The target is the 23S rRNA (pseudouridine(1915)-N(3))-methyltransferase RlmH from Anthocerotibacteraceae.

Target sequence: MWQILALGNLTPQSLYGPASQEYLKRIQRYRTCELIELKPSRGSSVNLALRQEAQRLLPYLRPAREIVVLDERGAMFTTLRLSQWLGERAELTFVLGSAWGLAPEVKALAQHQLALSTFTLPHELARVVLLEQLYRALSLQAGHPYHHA

Starting minibinder: QSAFEKALAKAQARAEEAEAAGEEVSEEELEELEEELEEAMEEDTAVMRVLMFMVLYRLMLRVYKSEEDKDAWYDRFSARMMERQLRWEAANQ

Here is the predicted structure of the unmutated complex.
Amino acid sequence: MWQILALGNLTPQSLYGPASQEYLKRIQRYRTCELIELKPSRGSSVNLALRQEAQRLLPYLRPAREIVVLDERGAMFTTLRLSQWLGERAELTFVLGSAWGLAPEVKALAQHQLALSTFTLPHELARVVLLEQLYRALSLQAGHPYHHA
Amino acid sequence: QSAFEKALAKAQARAEEAEAAGEEVSEEELEELEEELEEAMEEDTAVMRVLMFMVLYRLMLRVYKSEEDKDAWYDRFSARMMERQLRWEAANQ
């Protein structure tokens, strides 16, 4: 089972909402995957915002799943390598930061750090990119007709 | 401004125009915009694929009405993007 923790709702009217929902629908054809959208902070400072968001994230960070944080300094895989890496792991929680980033205490709980690009993405775009990457990795595991060694 | 950014802005403007007017888009026009974007995309990164998908998906919703036709378009698009990325990754290893 996979779980995706994200801060903020992407509505159907947003630029990113329809794409996110389409990729999530396609992922769910392959495996159980929950997208949990948590309330972002409206705090006046980065430190306060990150602390409030950490308090909302931490209850979902259960010991039964390995925790993956999305960070531009993390491992960056080809599609084939990511597919293999995901195939070796049954229970994962992916954690996406908000516009404020991600609190250090949340990052410290992660077993893995994954990069979606060589540079920092806007947080809403990062969600769609994560979903697209997961969908493509699952497609390869299912024996996509174009895949061969 | 790259060729991909110009093609993306063109497709985005067309999607906004069609949505505002409640206008249908023809399959031929969608195919032309798809080809323009795919030809302009010299690299195959997840960011470029997602940006292209977000715009083309909006146009596709103005082309097809049944869920079956929308799913068929998505399957064709996804298959092309998978082939393209695997070729890019092989060529750049």

All structures and binding outcomes here are computational predictions, and none has been measured.

## Mutant 1: A21S

What happens when the binder's A21, in helix 1, becomes serine?

Result: Predicted binding is unchanged. Neither side chain keeps a steady contact with the target, so the added hydroxyl has no partner there. The starting sequence remains the working design.

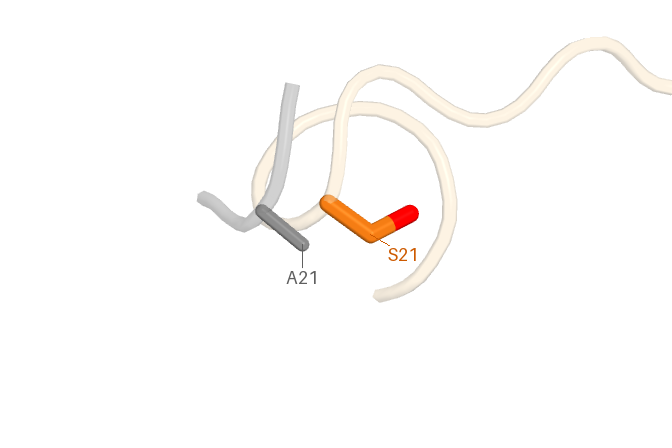
A21S, with the old side chain in gray and the new in orange; target residues, blue in these close-ups, are too distant to appear. Dashes in these pictures mark polar contacts in a single prediction; only those that persist from model to model count as bonds in the text.

## Mutant 2: D75N

How does the binder respond to D75N, which removes a negative charge from helix 4?

Result: Predicted binding is improved, and this becomes the working design. D75 forms a salt bridge with the target's R26, whereas asparagine only grazes R26 and H144. Elsewhere, the binder's S78 gains a hydrogen bond to target Y135, its D71 is no longer close to the like-charged target E22, and its M82 loses contact with target H144. These adjustments may outweigh the lost salt bridge.

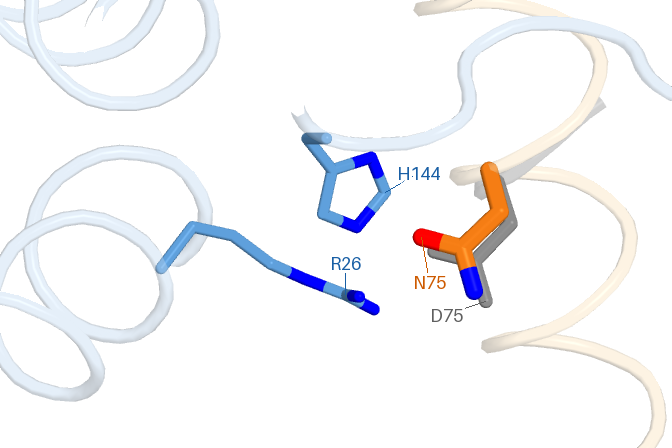
D75N beside target residues R26 and H144.

## Mutant 3: Y74F

What does Y74F, which takes the hydroxyl off a ring in helix 4, do to the complex?

Result: Predicted affinity increases, and F74 joins the working design. Both rings rest against the target's E22, Y23, R26 and Y135. Binder R49 gains a hydrogen bond to target Q133, while binder S78 loses its bond to Y135. The ring's contacts don't explain the gain, though phenylalanine may avoid the cost of burying an unpaired hydroxyl.

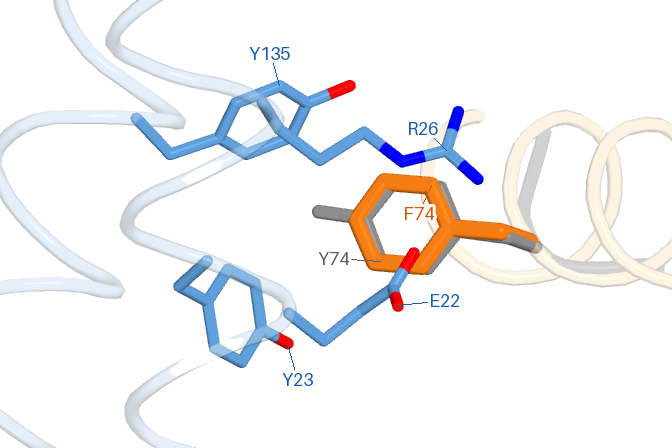
Y74F among target residues E22, Y23, R26 and Y135.

## Mutant 4: S78D and Q85N

What follows from making S78D and Q85N together in helix 4?

Result: The pair is predicted to stabilize the complex, and both swaps enter the working design. Serine hardly reaches the target's Y135, but aspartate packs against it, hydrogen-bonds to it and forms a salt bridge with target R136. The shorter N85 keeps glutamine's contact with R136 and adds a hydrogen bond to target T79. The binder's M82 and L86 also pick up target S139 and L140, respectively. An acid beside arginine makes chemical sense, but either swap could be responsible.

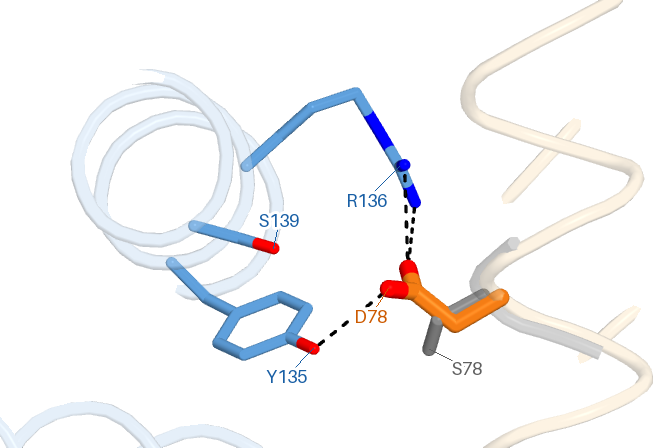
S78D with target residues Y135, R136 and S139.

## Mutant 5: M54Y and E89L

How does the design fare with M54Y in helix 3 and E89L in helix 4?

Result: Predicted affinity decreases sharply, so neither swap is kept. M54 lies against the target's L15 and Y16; tyrosine keeps L15 and hydrogen-bonds to its backbone, but loses Y16. E89 touches target T78 and T79 and hydrogen-bonds to both the side chain and backbone of T79. Leucine cannot make those bonds and retains only T78. Binder residues 82, 85 and 86 shed contacts too, suggesting that this end of helix 4 loosens, although the blame cannot be assigned to one swap.

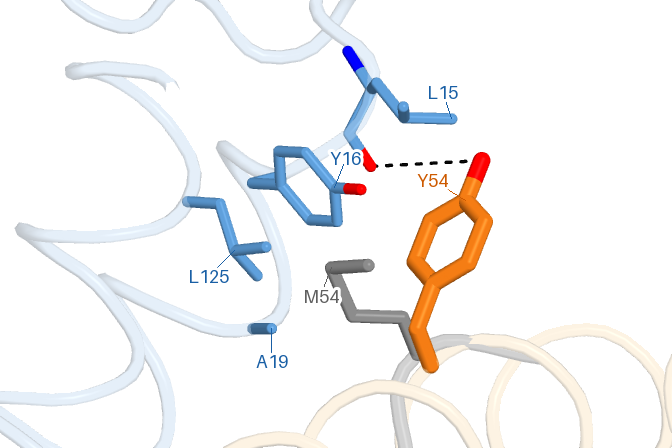
M54Y near target residues L15, Y16, A19 and L125.

## Mutant 6: R58Q

Does it matter if R58, in the binder's helix 3, becomes a neutral glutamine?

Result: The swap is predicted to be harmless, with no gain, and is not kept. Glutamine settles against the target's L15, which arginine only brushes, while binder R49 loses its hydrogen bond to target Q133. The charge at 58 appears dispensable.

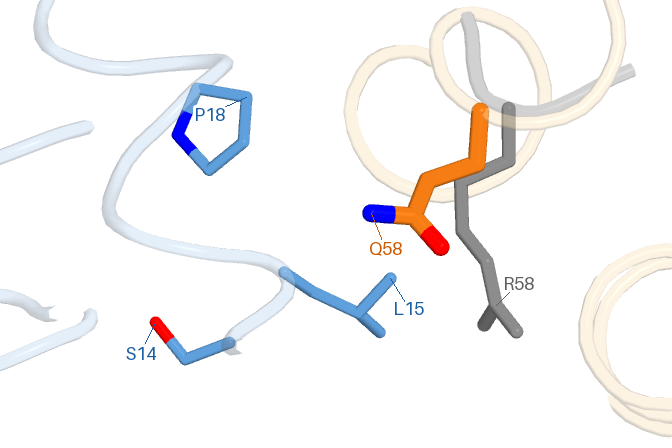
R58Q near target residues S14, L15 and P18.

## Mutant 7: L51I

What is the effect of L51I, which moves a side-chain branch closer to the backbone of helix 3?

Result: Predicted binding stays about the same. Leucine touches the target's L125, and isoleucine has no steady target contact, so this hydrophobic touch probably contributes little. L51 stays.

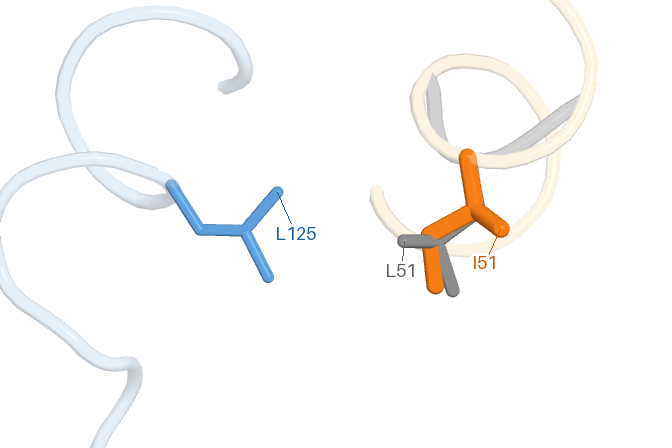
L51I beside target residue L125.

## Mutant 8: R49V and D71F

What if two charged binder residues turn hydrophobic, through R49V in helix 3 and D71F in helix 4?

Result: This mutant is expected to be a much weaker binder and is set aside. R49 forms a salt bridge with the target's E132 and a hydrogen bond to Q133, despite sitting near the positive R136. Valine scarcely reaches this patch. D71 pairs with target R26 and R29, whereas phenylalanine merely leans on R26. Leaving charged groups unpartnered at both sites is a plausible cause, but the two effects are not separated.

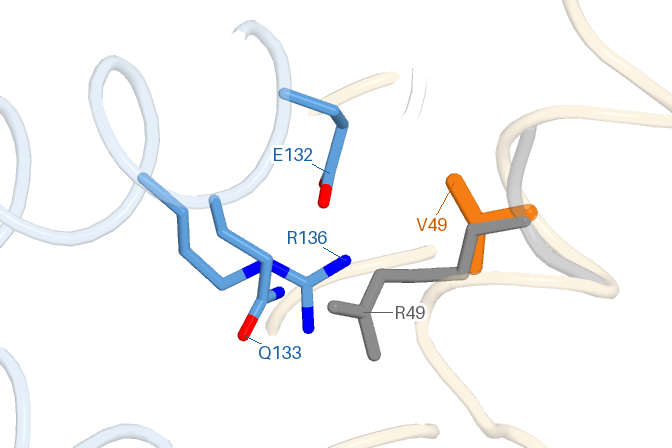
R49V with target residues E132, Q133 and R136.

## Mutant 9: Q93M

How does Q93M, at the binder's C-terminal tip, affect the complex?

Result: Predicted affinity holds level. Methionine rests on the target's T78 just as glutamine does, so the greasier side chain finds nothing new. The working design keeps Q93.

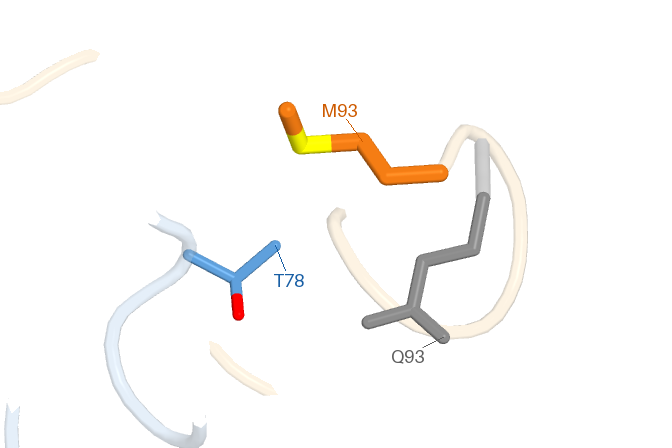
Q93M next to target residue T78.

## Mutant 10: V47M

What comes of lengthening the binder's V47, in helix 3, to methionine?

Result: Predicted binding is unchanged, and valine stays. Valine touches the target's L121, while methionine also reaches F119 and L125. This hydrophobic patch has room for a longer side chain, but the extra contact brings no evident benefit, perhaps because fixing a flexible methionine in place has its own cost.

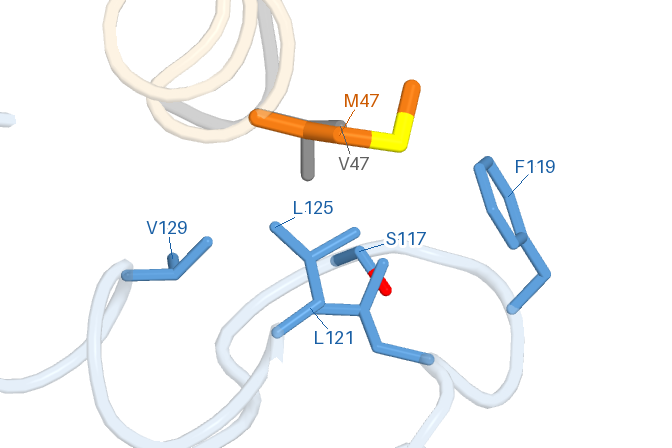
V47M near target residues S117, F119, L121, L125 and V129.

## Mutant 11: F53Y and D71N

What happens with F53Y in helix 3 alongside D71N in helix 4?

Result: The pair is predicted to be neither helpful nor harmful, and is not carried forward. Tyrosine covers the same target residues as phenylalanine: A19, E22 and Y23. Asparagine gives up the salt bridges to target R26 and R29. Binder Y57 also loses its hold on target E22, and binder R49 its bond to target Q133, while binder V47 gains target V129. The interface seems able to absorb these polar losses.

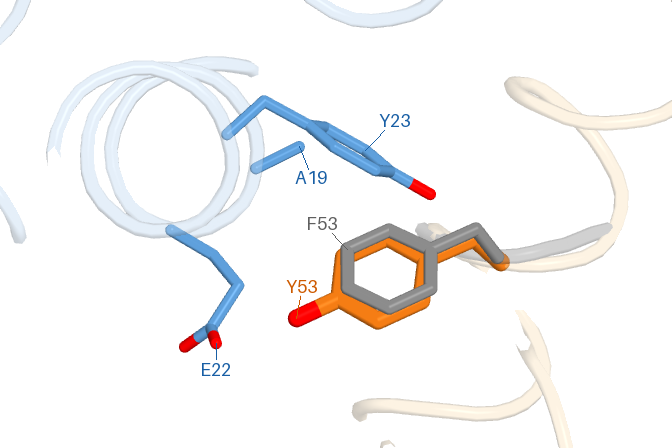
F53Y against target residues A19, E22 and Y23.

## Mutant 12: F74Y and L86Y

How does helix 4 behave with two tyrosines, from F74Y and L86Y?

Result: Predicted binding is greatly reduced, and both swaps are dropped. Y74 touches the same target residues as F74, but restores the hydroxyl disfavored in mutant 3. L86 sits against the target's L140, while the bulkier tyrosine finds no steady contact. Binder M82 also loses target S139, and binder N85 slips off target R136. Both swaps may contribute.

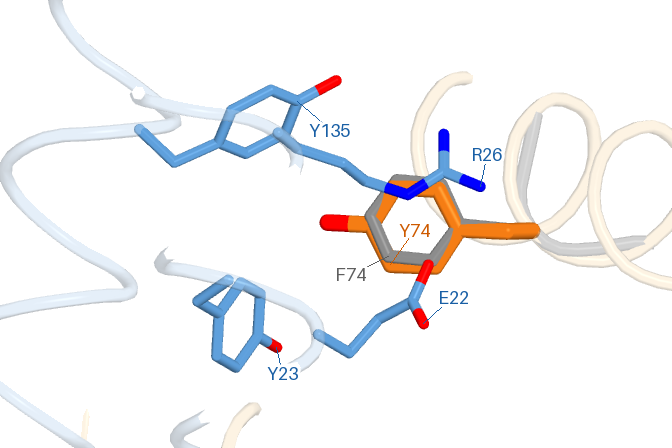
F74Y among target residues E22, Y23, R26 and Y135.

## Mutant 13: D71G

What does removing a side chain from helix 4 with D71G do?

Result: Predicted affinity barely moves, and D71 is retained. Glycine loses the salt bridges to the target's R26 and R29, and binder Y57 loses its hydrogen bond to target E22. As in mutant 11, these bridges look optional. That points to the loss of R49, or to the bulk of F71, as the likelier trouble in mutant 8.

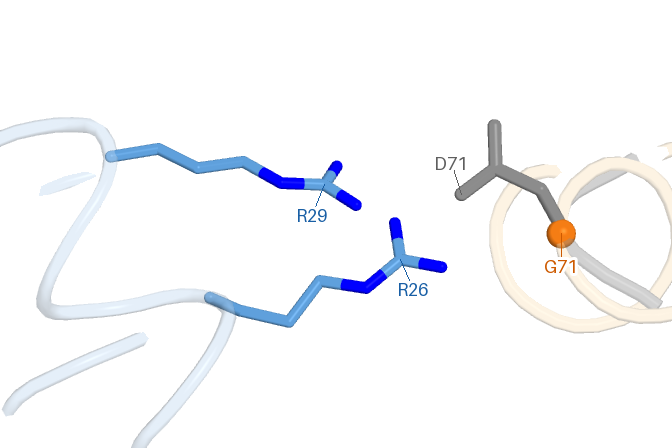
D71G near target residues R26 and R29.

## Mutant 14: M82Q

How does a polar glutamine compare with the binder's M82 in helix 4?

Result: The mutant is expected to bind about as well, so M82 stays. Methionine nestles against the target's R136, S139 and L140. Glutamine instead hydrogen-bonds to the side chain and backbone of R136, apparently an even trade.

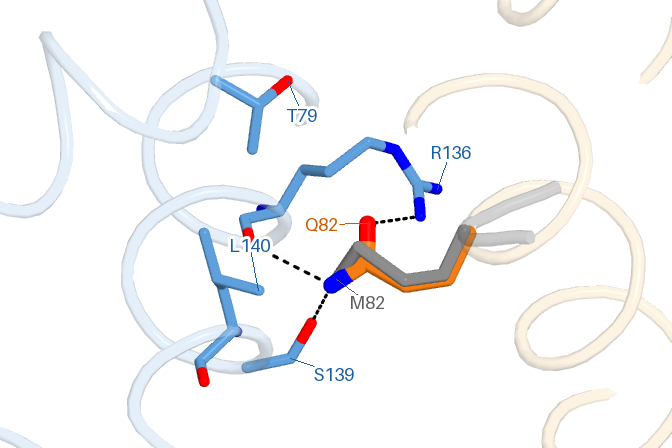
M82Q with target residues T79, R136, S139 and L140.

## Mutant 15: F74H and E89Y

What is the outcome of combining F74H and E89Y in helix 4?

Result: The swaps are predicted to destabilize the complex severely, and neither is adopted. Histidine hydrogen-bonds to the target's E22 and R26 but loses phenylalanine's contacts with Y23 and Y135. Y89 touches only target T78, forfeiting the bonds to T79. Binder D78 switches its salt bridge from target R136 to R26, and binder L86 leaves target L140. The lost T79 bonds echo mutant 5, though a second swap again clouds the cause.

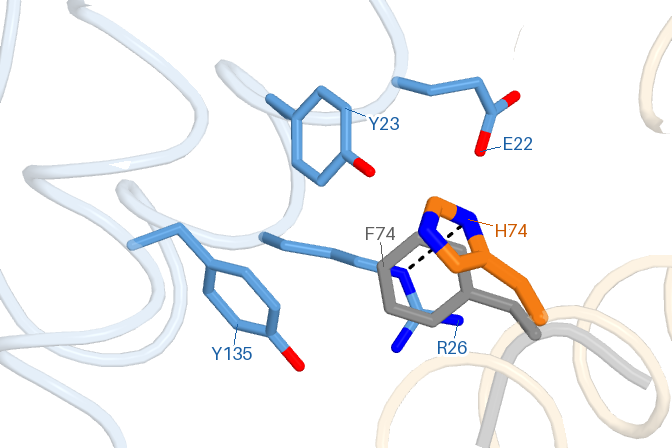
F74H with target residues E22, Y23, R26 and Y135.

## Mutant 16: Q1M

Does Q1M, at the binder's N-terminus, make a difference?

Result: Predicted binding is unaffected. Neither residue makes steady contact with the target, and a new touch between binder M82 and target H144 brings no evident gain. Q1 remains.

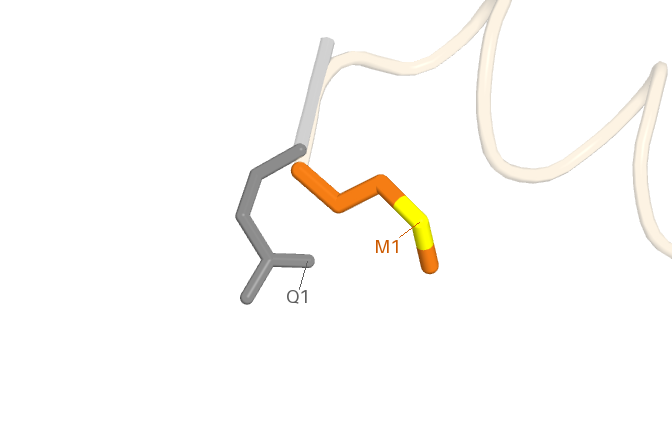
Q1M, with no target residue near enough to be drawn.

## Mutant 17: L86M

What happens when the binder's L86, in helix 4, becomes methionine?

Result: The swap is predicted to be harmless but no improvement, so leucine stays. Methionine keeps the contact with the target's L140 and adds T79 and Y146, while binder E89 gains a hydrogen bond to the backbone of target L80. A flexible chain seems to fit where the tyrosine of mutant 12 finds no purchase.

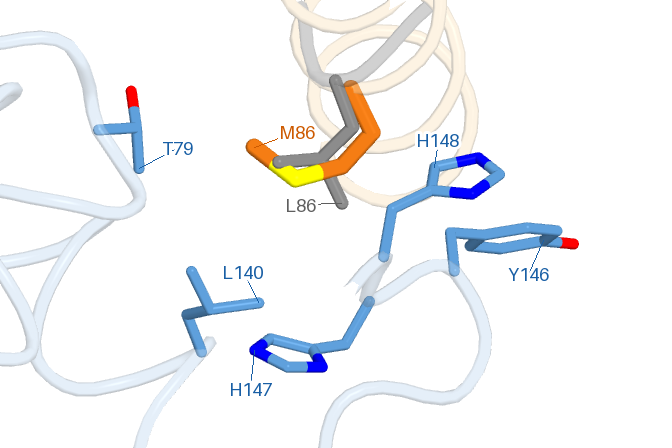
L86M near target residues T79, L140, Y146, H147 and H148.

## Mutant 18: F53H

How does F53H, a smaller and more polar ring in helix 3, fare?

Result: Predicted affinity is essentially the same, and F53 is kept. Histidine preserves the contacts with the target's A19, E22 and Y23 and adds a hydrogen bond to Y23. Possibly offsetting this, binder Y57 lets go of target E22, binder D71 sits close to that same acid, and binder R49 loses its bond to target Q133.

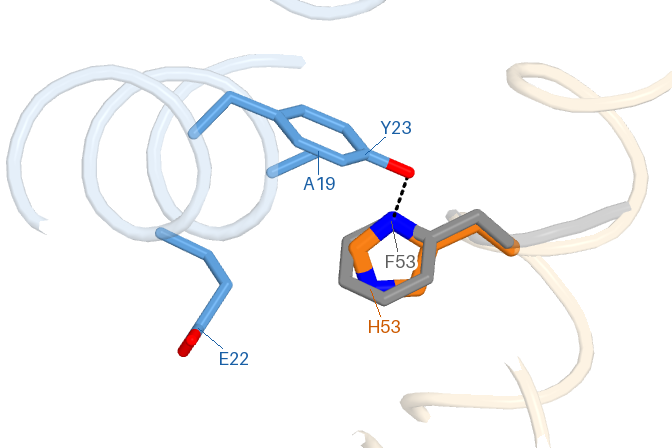
F53H against target residues A19, E22 and Y23.

## What this target wants

The best design is mutant 4, which carries Y74F, D75N, S78D and Q85N. It is expected to be a much stronger binder than the start, and its interface is confidently predicted.

Final sequence: QSAFEKALAKAQARAEEAEAAGEEVSEEELEELEEELEEAMEEDTAVMRVLMFMVLYRLMLRVYKSEEDKDAWFNRFDARMMERNLRWEAANQ

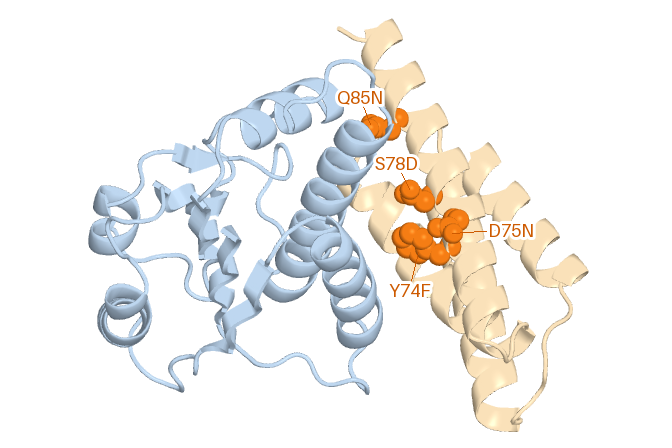
The final complex, with the target in pale blue, the binder in pale orange and side chains that differ from the start as orange spheres.

The predictions favor an interface carried by binder helices 3 and 4. In helix 3, hydrophobic V47, V50 and M54 cover target L121, V128, V129, L15 and Y16, although V50 is never varied. Position 53 accepts each ring tried, and R49 supplies a positive partner for target E132.

In helix 4, they favor phenylalanine at 74 against target Y23 and Y135, and neutral asparagine at 75, which hydrogen-bonds to target R26 in the final model. D78 and N85 are favored as a pair, engaging target Y135, R136 and T79. Position 82 takes methionine or glutamine, 86 suits leucine or methionine beside target L140, and E89 provides hydrogen bonds to target T79.

The predictions argue against tyrosine at 74. They also suggest caution about replacing R49 or E89 with side chains that lose their polar bonds, or placing tyrosine at 86, though that evidence comes only from double mutants. Neither the salt bridges of D71 nor extra contacts at 47, 58 and 86 make much difference to predicted binding.